Target, the N-terminal domain of an alphaproteobacterial DjlA-type co-chaperone: MIKNLLDALLGSTEHQLDDDDEKIALAALCVRVAKSDNDYASKEISIIDSELGQHFSLSINEATKLRSEAEKLEQEAPDTVRFTRAIKEKIELDKRRAVLEILWKITLADGKREAEEDSLMRLISGLLGLTDIESAKARQKVLRE

Starting design, an 86-residue minibinder: SRRRRRLRELEYYYLGKYRHIYEDLIEDLIDEVYEIDEEEGLSEDEFLEYAARFIEYGAYFLRRKRRAGDDDATIDDFVDFLEELA

Structure prediction before any mutation:
């Protein structure tokens, strides 16, 4: 029973990734965070495209296309761990705080913070192998900006 | 312990996310995660990843069943589904 459950969960989520998985995974996390307060608006979409372009050195058209593909992936995938594993495979630990900074920018975009958004950020931080202190530092850096 | 703190964070997030529709089912999913951890002896990182996946796929499965009109779907039905996939 237990082994079968683990095999089924692992088999359902890890066979479909390609060489650029960290880009679409980060974009999908951005979309998931943006949707977490039930208000996926043009302001958050603009921040996602700007941050993806800046982080991955993409043109505006490339960032928009990446986000559009990530929206489809995010909608189809219940599994947050798929995205955090893809990021961990390609982005070194000392650079993962920049990932949290991007996500905090999206979370804080409307000036209002919900308890659900804070909980999702703690989950993502833990899945990325980052401490609560590292997450708090990323949040504070964004607030100073 | 660290596992209890991490599970409380998961519980808080998923109950908040799904509380309007599936509160009791999320609690059942969390109880099942504890049982699996007891039998498998997961590392702390494996525990967090498995717990998040089990809850997310379980909630997704049950949500789809209820949207399709199956209000009687349970965590046992999700477990049966996973066992059939393996």
């Amino acid at each position: 029973m237990i082994k079968n459950l683990l095999d089924a969960l692992l088999g359902s989520t890890e066979h479909q990734l390609d060489d650029d998985d960290e880009k679409i995974a980060l974009a999908a996390l951005c979309v998931r965070v943006a949707k977490s307060d039930n208000d996926y608006a043009s302001k958050e979409i603009s921040i996602i495209d700007s941050e993806l372009g800046q982080h991955f050195s993409l043109s505006i058209n490339e960032a928009t296309k990446l986000r559009s593909e990530a929206e489809k992936l995010e909608q189809e995938a219940p599994d947050t761990v798929r995205f955090t594993r893809a990021i961990k495979e390609k982005i070194e630990l000392d650079k993962r705080r920049a990932v949290l900074e991007i996500l905090w920018k999206i979370t804080l975009a409307d000036g209002k913070r919900e308890a659900e958004e804070d909980s999702l950020m703690r989950l993502i931080s833990g899945l990325l192998g980052l401490t609560d202190i590292e997450s708090a530092k990323a949040r504070q850096k964004v607030l100073r900006e | 312990s660290r596992r209890r703190r991490r599970l409380r964070e998961l519980e808080y997030y998923y109950l908040g996310k799904y509380r309007h529709i599936y509160e009791d089912l999320i609690e059942d999913l969390i109880d099942e995660v504890y049982e699996i951890d007891e039998e498998e002896g997961l590392s702390e990182d494996e525990f967090l990843e498995y717990a998040a996946r089990f809850i997310e796929y379980g909630a997704y499965f049950l949500r789809r069943k209820r949207r399709a009109g199956d209000d009687d779907a349970t965590i046992d039905d999700f477990v049966d589904f996973l066992e059939e996939l393996a």

The target's site is largely helical. It combines hydrophobic residues (I2, L5, L6, L9, L10, V81, L120, L123, L127) with charged ones (K3, D7, R82, R85, K88, R122) and a loop bearing P78 and D79. Every structure and binding verdict here is computed, and none is measured. Each round mutates the working design, the best so far, and is judged against it.

What is the expected binding outcome of E49Y?

Prediction: Probably much weaker binding. E49, in the binder's second helix, rests against target V81 and forms salt bridges with R85 and K88. Tyrosine cannot supply that negative charge, a likely cause of the drop, but the variant cannot be placed reliably on the target.

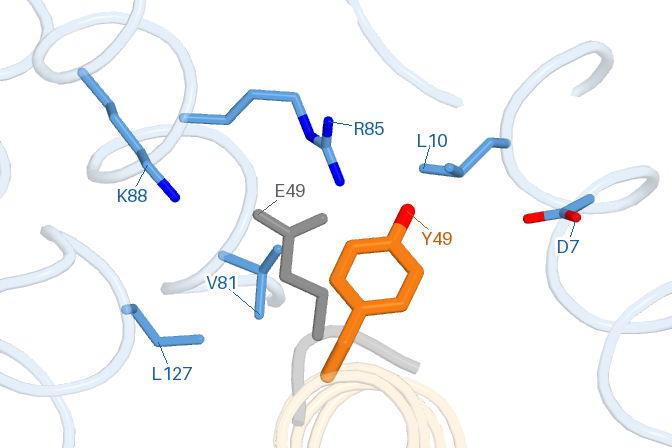
E49Y near target V81, R85 and K88, with the old side chain gray, the new one orange and target residues blue. Dashes in these pictures mark polar contacts in a single prediction; the text follows the consensus of the predictions, so the two can differ.

Is the L48M variant expected to be a poorer binder than the working design?

Prediction: Yes, a poorer binder. Neighboring L48 lies against target G126 and L127. Methionine keeps those contacts and also reaches L123, so lost contact is no explanation. Branched, less flexible leucine may simply fit better.

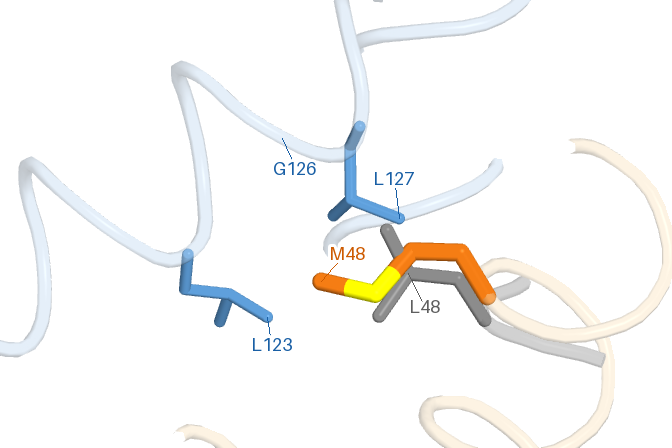
L48M beside target L123, G126 and L127.

Is the I36V variant expected to keep, gain or lose binding?

Prediction: Likely to keep it. I36, in the first helix, touches target I2, and the smaller valine touches I2 and L6. Elsewhere, contacts form with target L10 and fade at S119 and L9. The working design keeps isoleucine.

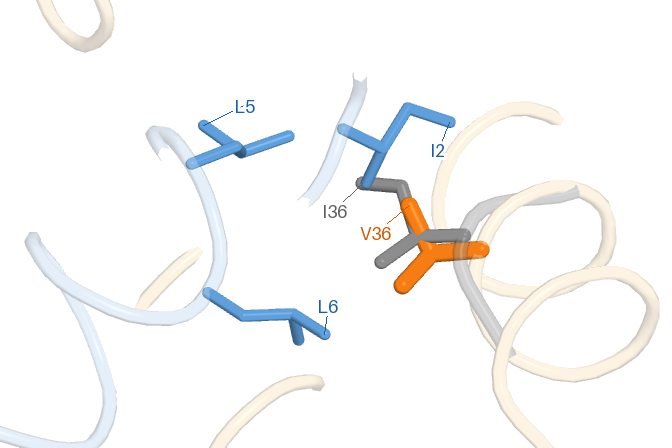
I36V beside target I2, L5 and L6.

Which label fits R5E: beneficial, detrimental or neutral?

Prediction: Detrimental. R5, early in the first helix, forms a salt bridge with target D132. Glutamate has no lasting contact, plausibly because the two acids repel, and binder Y12 also leaves target S119.

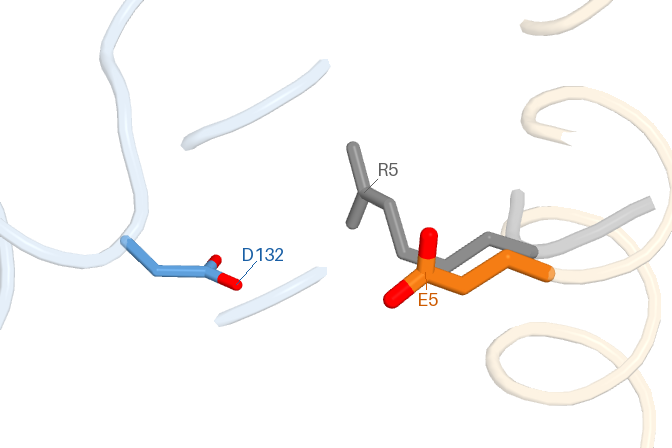
R5E near target D132.

What is the expected binding outcome of Y12L with E49Q?

Prediction: Probably diminished binding. Y12, in the first helix, covers target A115 and S119, whereas leucine only grazes E116 and S119. Q49 keeps V81 and hydrogen-bonds to R85 but loses the salt bridges. Either mutation could be responsible, and a new bridge from binder D45 to target K88 does not make up the difference.

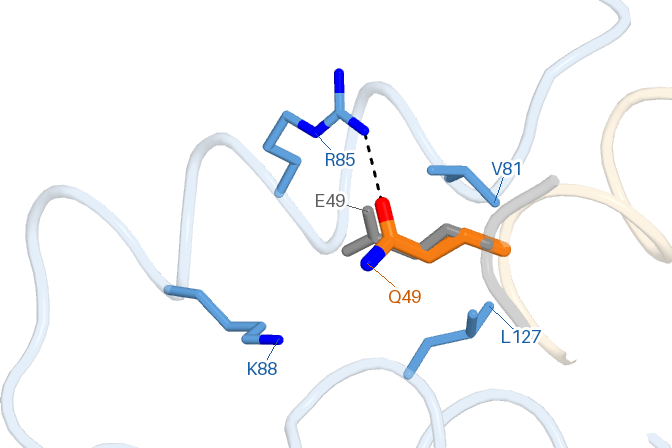
E49Q near target V81, R85 and K88.

Is G16P expected to make a poorer binder than the working design?

Prediction: No, an equivalent binder. G16 only brushes target E116, and proline makes no persistent contact. Proline tends to disturb helices, yet this marginal spot in the first helix appears to tolerate it. The mutation is not kept.

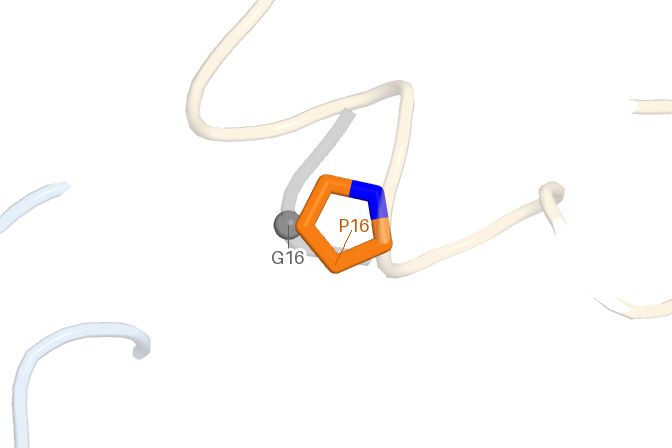
G16P, with no target residue close enough to draw.

Should the E49W variant keep, gain or lose binding?

Prediction: Likely to lose much of it. The salt bridges to target R85 and K88 need an acid, and no dependable binding arrangement emerges with tryptophan. As with tyrosine, a bulky, uncharged ring seems ill suited to this basic patch.

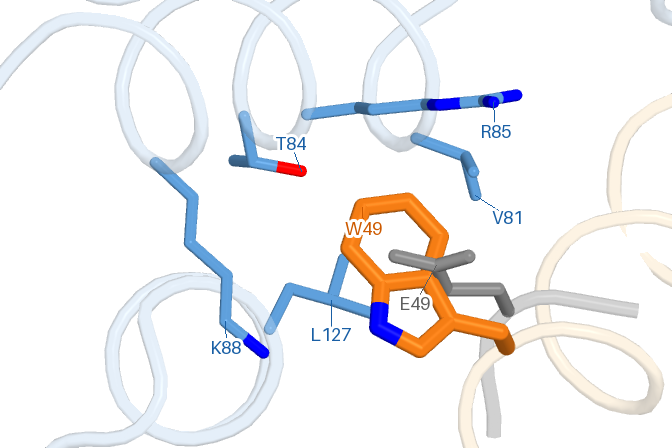
E49W near target V81, R85 and K88.

Is R66L best labelled beneficial, detrimental or neutral?

Prediction: Beneficial, and it joins the working design. Neither arginine nor leucine at this second-helix position holds a contact with the target, so the effect is presumably indirect. Binder E32 now meets target I2, while binder I36 and E40 meet K3. The bridge from binder R5 to target D132 disappears, so it is apparently dispensable in this arrangement.

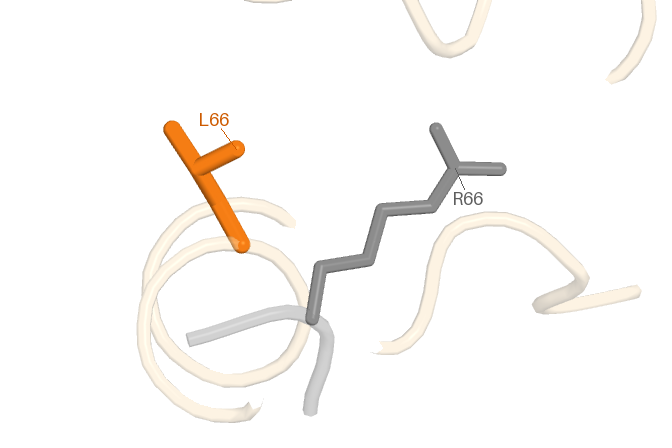
R66L, with the old binder laid onto the new pose and no target residue close enough to draw.

What binding outcome is expected of E56Q?

Prediction: Probably improved binding, so it is carried forward. E56, in the second helix, lies against target D79 and T80 and hydrogen-bonds to T80, including its backbone. Glutamine preserves that hydrogen bonding and the D79 contact. The likely advantage is the removal of a negative charge beside an aspartate.

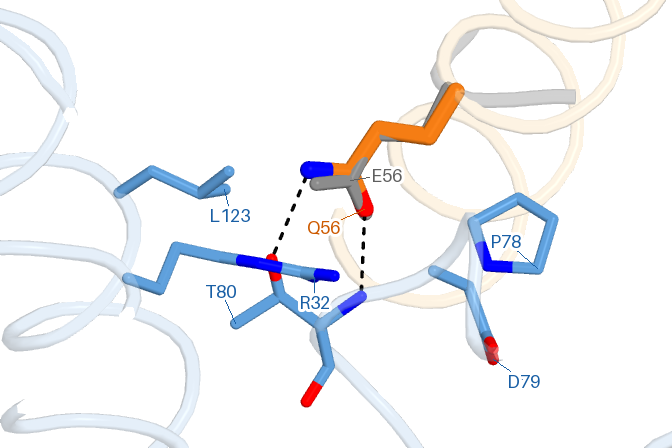
E56Q near target P78, D79 and T80.

Is the E9R variant expected to bind more poorly than the working design?

Prediction: No, about equally. E9, in the first helix, now forms a salt bridge with target R122. Arginine still leans on R122 but brings like charges together. That this costs so little suggests the bridge is minor. E9 stays.

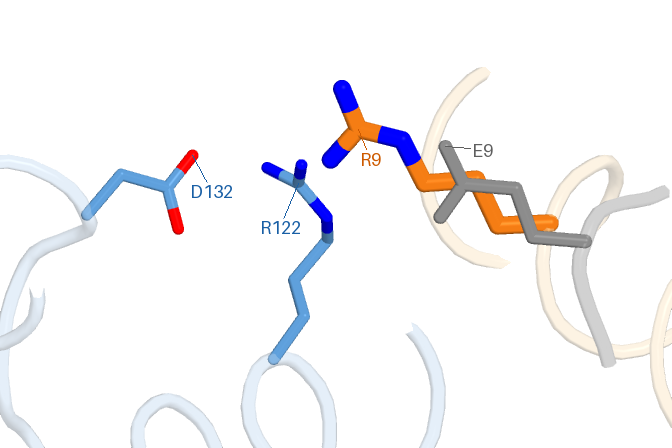
E9R near target R122 and D132.

Would E32V with Y57D be expected to keep, gain or lose binding?

Prediction: Likely to lose binding heavily. Binder E32 touches target I2. Y57, in the second helix, spans target L6, L9, P78 and D79 and hydrogen-bonds to R82. The variant has no trustworthy docked structure. Replacing that broad ring with a small acid near D79 is a plausible cause, though E32V may contribute.

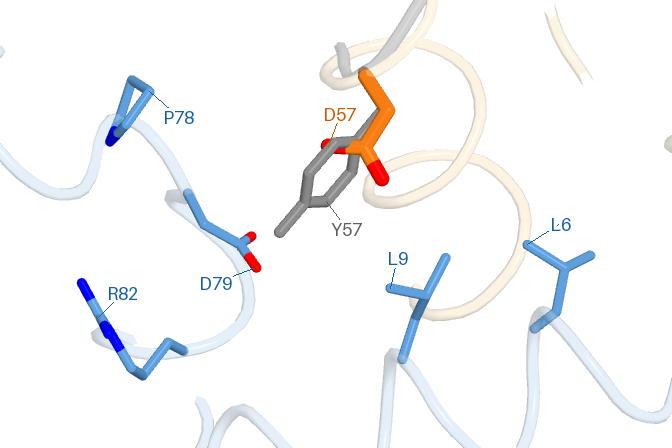
Y57D near target L6, L9, P78, D79 and R82.

Which label suits Y60W: beneficial, detrimental or neutral?

Prediction: Neutral. Y60, farther along the second helix, rests on target P78, and tryptophan does the same. Aromatic rings pack well against proline, but the larger one finds no further partner and is not adopted.

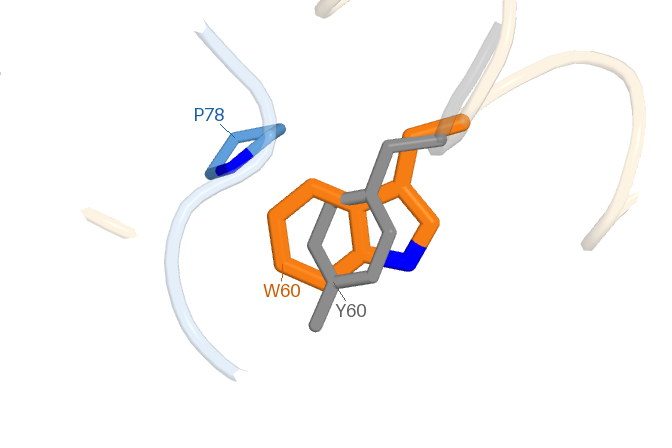
Y60W beside target P78.

What is the expected binding outcome of E49L with Y60V?

Prediction: Probably greatly diminished binding. L49 retains target V81 but gives up L127 and the salt bridges to R85 and K88, while V60 still touches P78. The lost charge fits the earlier results at position 49, although the two mutations are not separated.

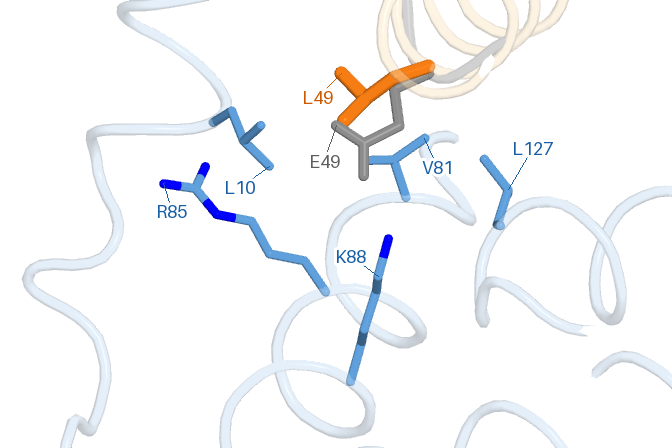
E49L near target V81, R85, K88 and L127.

Is R53L with F54I expected to make a poorer binder than the working design?

Prediction: No, a far better binder, and both second-helix mutations are kept. R53 bridges to target D7 and hydrogen-bonds to the L6 backbone, but lies against L10, D79 and V81, close to positive R85. Leucine packs against L6, L10, D79 and V81 without that charge, which probably suits this largely hydrophobic patch. I54 keeps phenylalanine's contacts with target I2 and L6. Binder Y50 and Y57 gain hydrogen bonds to target D7 and D79, respectively. The credit belongs to the pair.

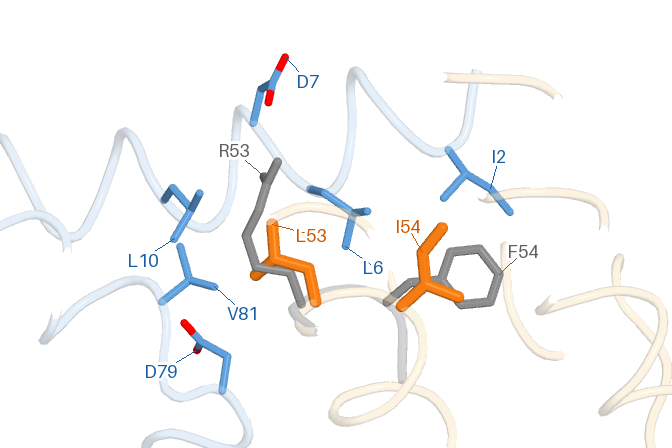
R53L and F54I near target I2, L6, D7, L10, D79 and V81.

Should Y13R with L53M keep, gain or lose binding?

Prediction: Likely to keep it. In the first helix, R13 trades tyrosine's contact with target S119 for one with L120 and a hydrogen bond to the E116 backbone. M53 touches the same residues as leucine, consistent with a hydrophobic preference there. Neither mutation is retained.

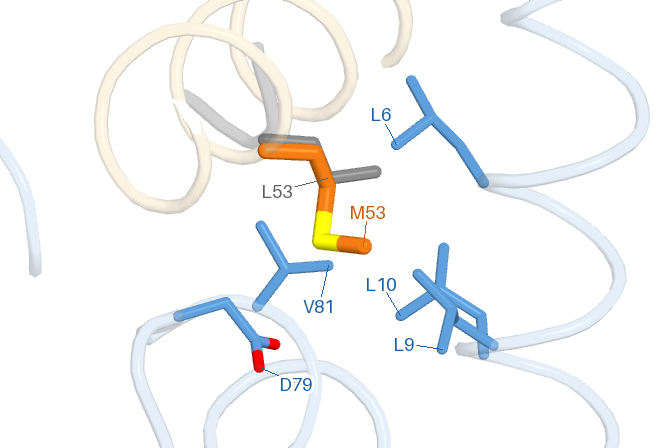
L53M near target L6, L10, D79 and V81.

Is G41N with Y60H beneficial, detrimental or neutral?

Prediction: Neutral. Binder position 41 sits in a loop, with no sustained target contact as either glycine or asparagine. H60 takes over tyrosine's place against target P78. The working design is unchanged.

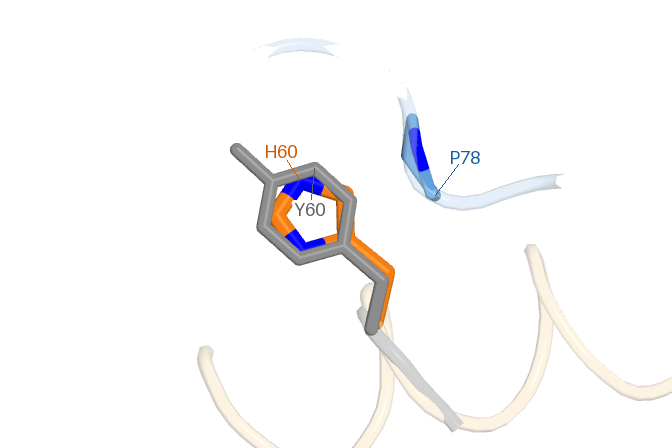
Y60H beside target P78.

What binding outcome is expected of E83A?

Prediction: Probably unchanged binding. E83, in the third helix, touches target L5, and so does alanine, suggesting that the acid adds little against this leucine. Binder L82 picks up target L6, but the mutation is not adopted.

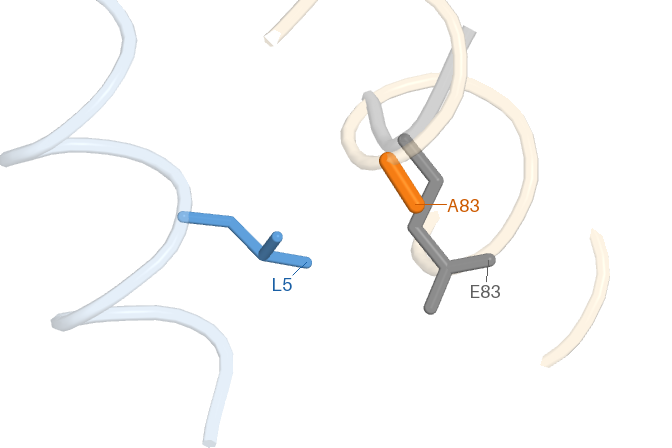
E83A beside target L5.

Is Y60H alone expected to make a poorer binder than the working design?

Prediction: No, an equivalent binder. Histidine again holds tyrosine's contact with target P78, and binder L82 again reaches target L6. Ring size seems to matter little here, and Y60 stays.

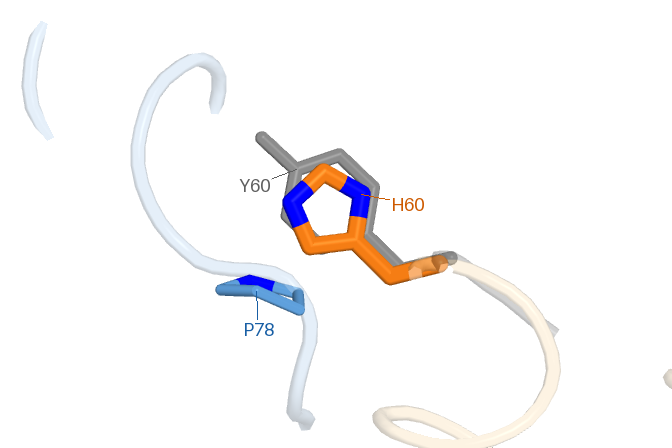
Y60H alone, beside target P78.

The best design carries R53L, F54I, E56Q and R66L. It has a confidently modelled interface and is predicted to bind far better than the start.

Final sequence: SRRRRRLRELEYYYLGKYRHIYEDLIEDLIDEVYEIDEEEGLSEDEFLEYAALIIQYGAYFLRRKLRAGDDDATIDDFVDFLEELA

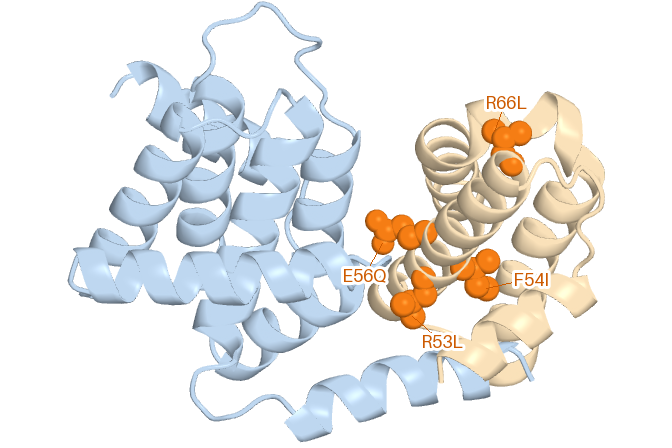
The final complex, with the target pale blue, the binder pale orange and side chains that differ from the start as orange spheres.

The predictions favor an interface carried by the binder's second helix. It needs glutamate at 49 facing target R85 and K88, and leucine rather than methionine at 48 against G126 and L127. Hydrophobic side chains at 53 and 54 suit the target's I2, L6, L10 and V81. Neutral glutamine at 56 hydrogen-bonds to target T80 beside D79, and tyrosine at 57 covers L9 and P78 while hydrogen-bonding to D79 and R82. Position 60 accepts several aromatic rings, and leucine at 66 seems to help indirectly.

The predictions argue most strongly against aromatic residues at 49, and every variant lacking the acid there fares worse. They also discourage an acid at 5 or 56 and, less certainly because it appears only in a pair, at 57.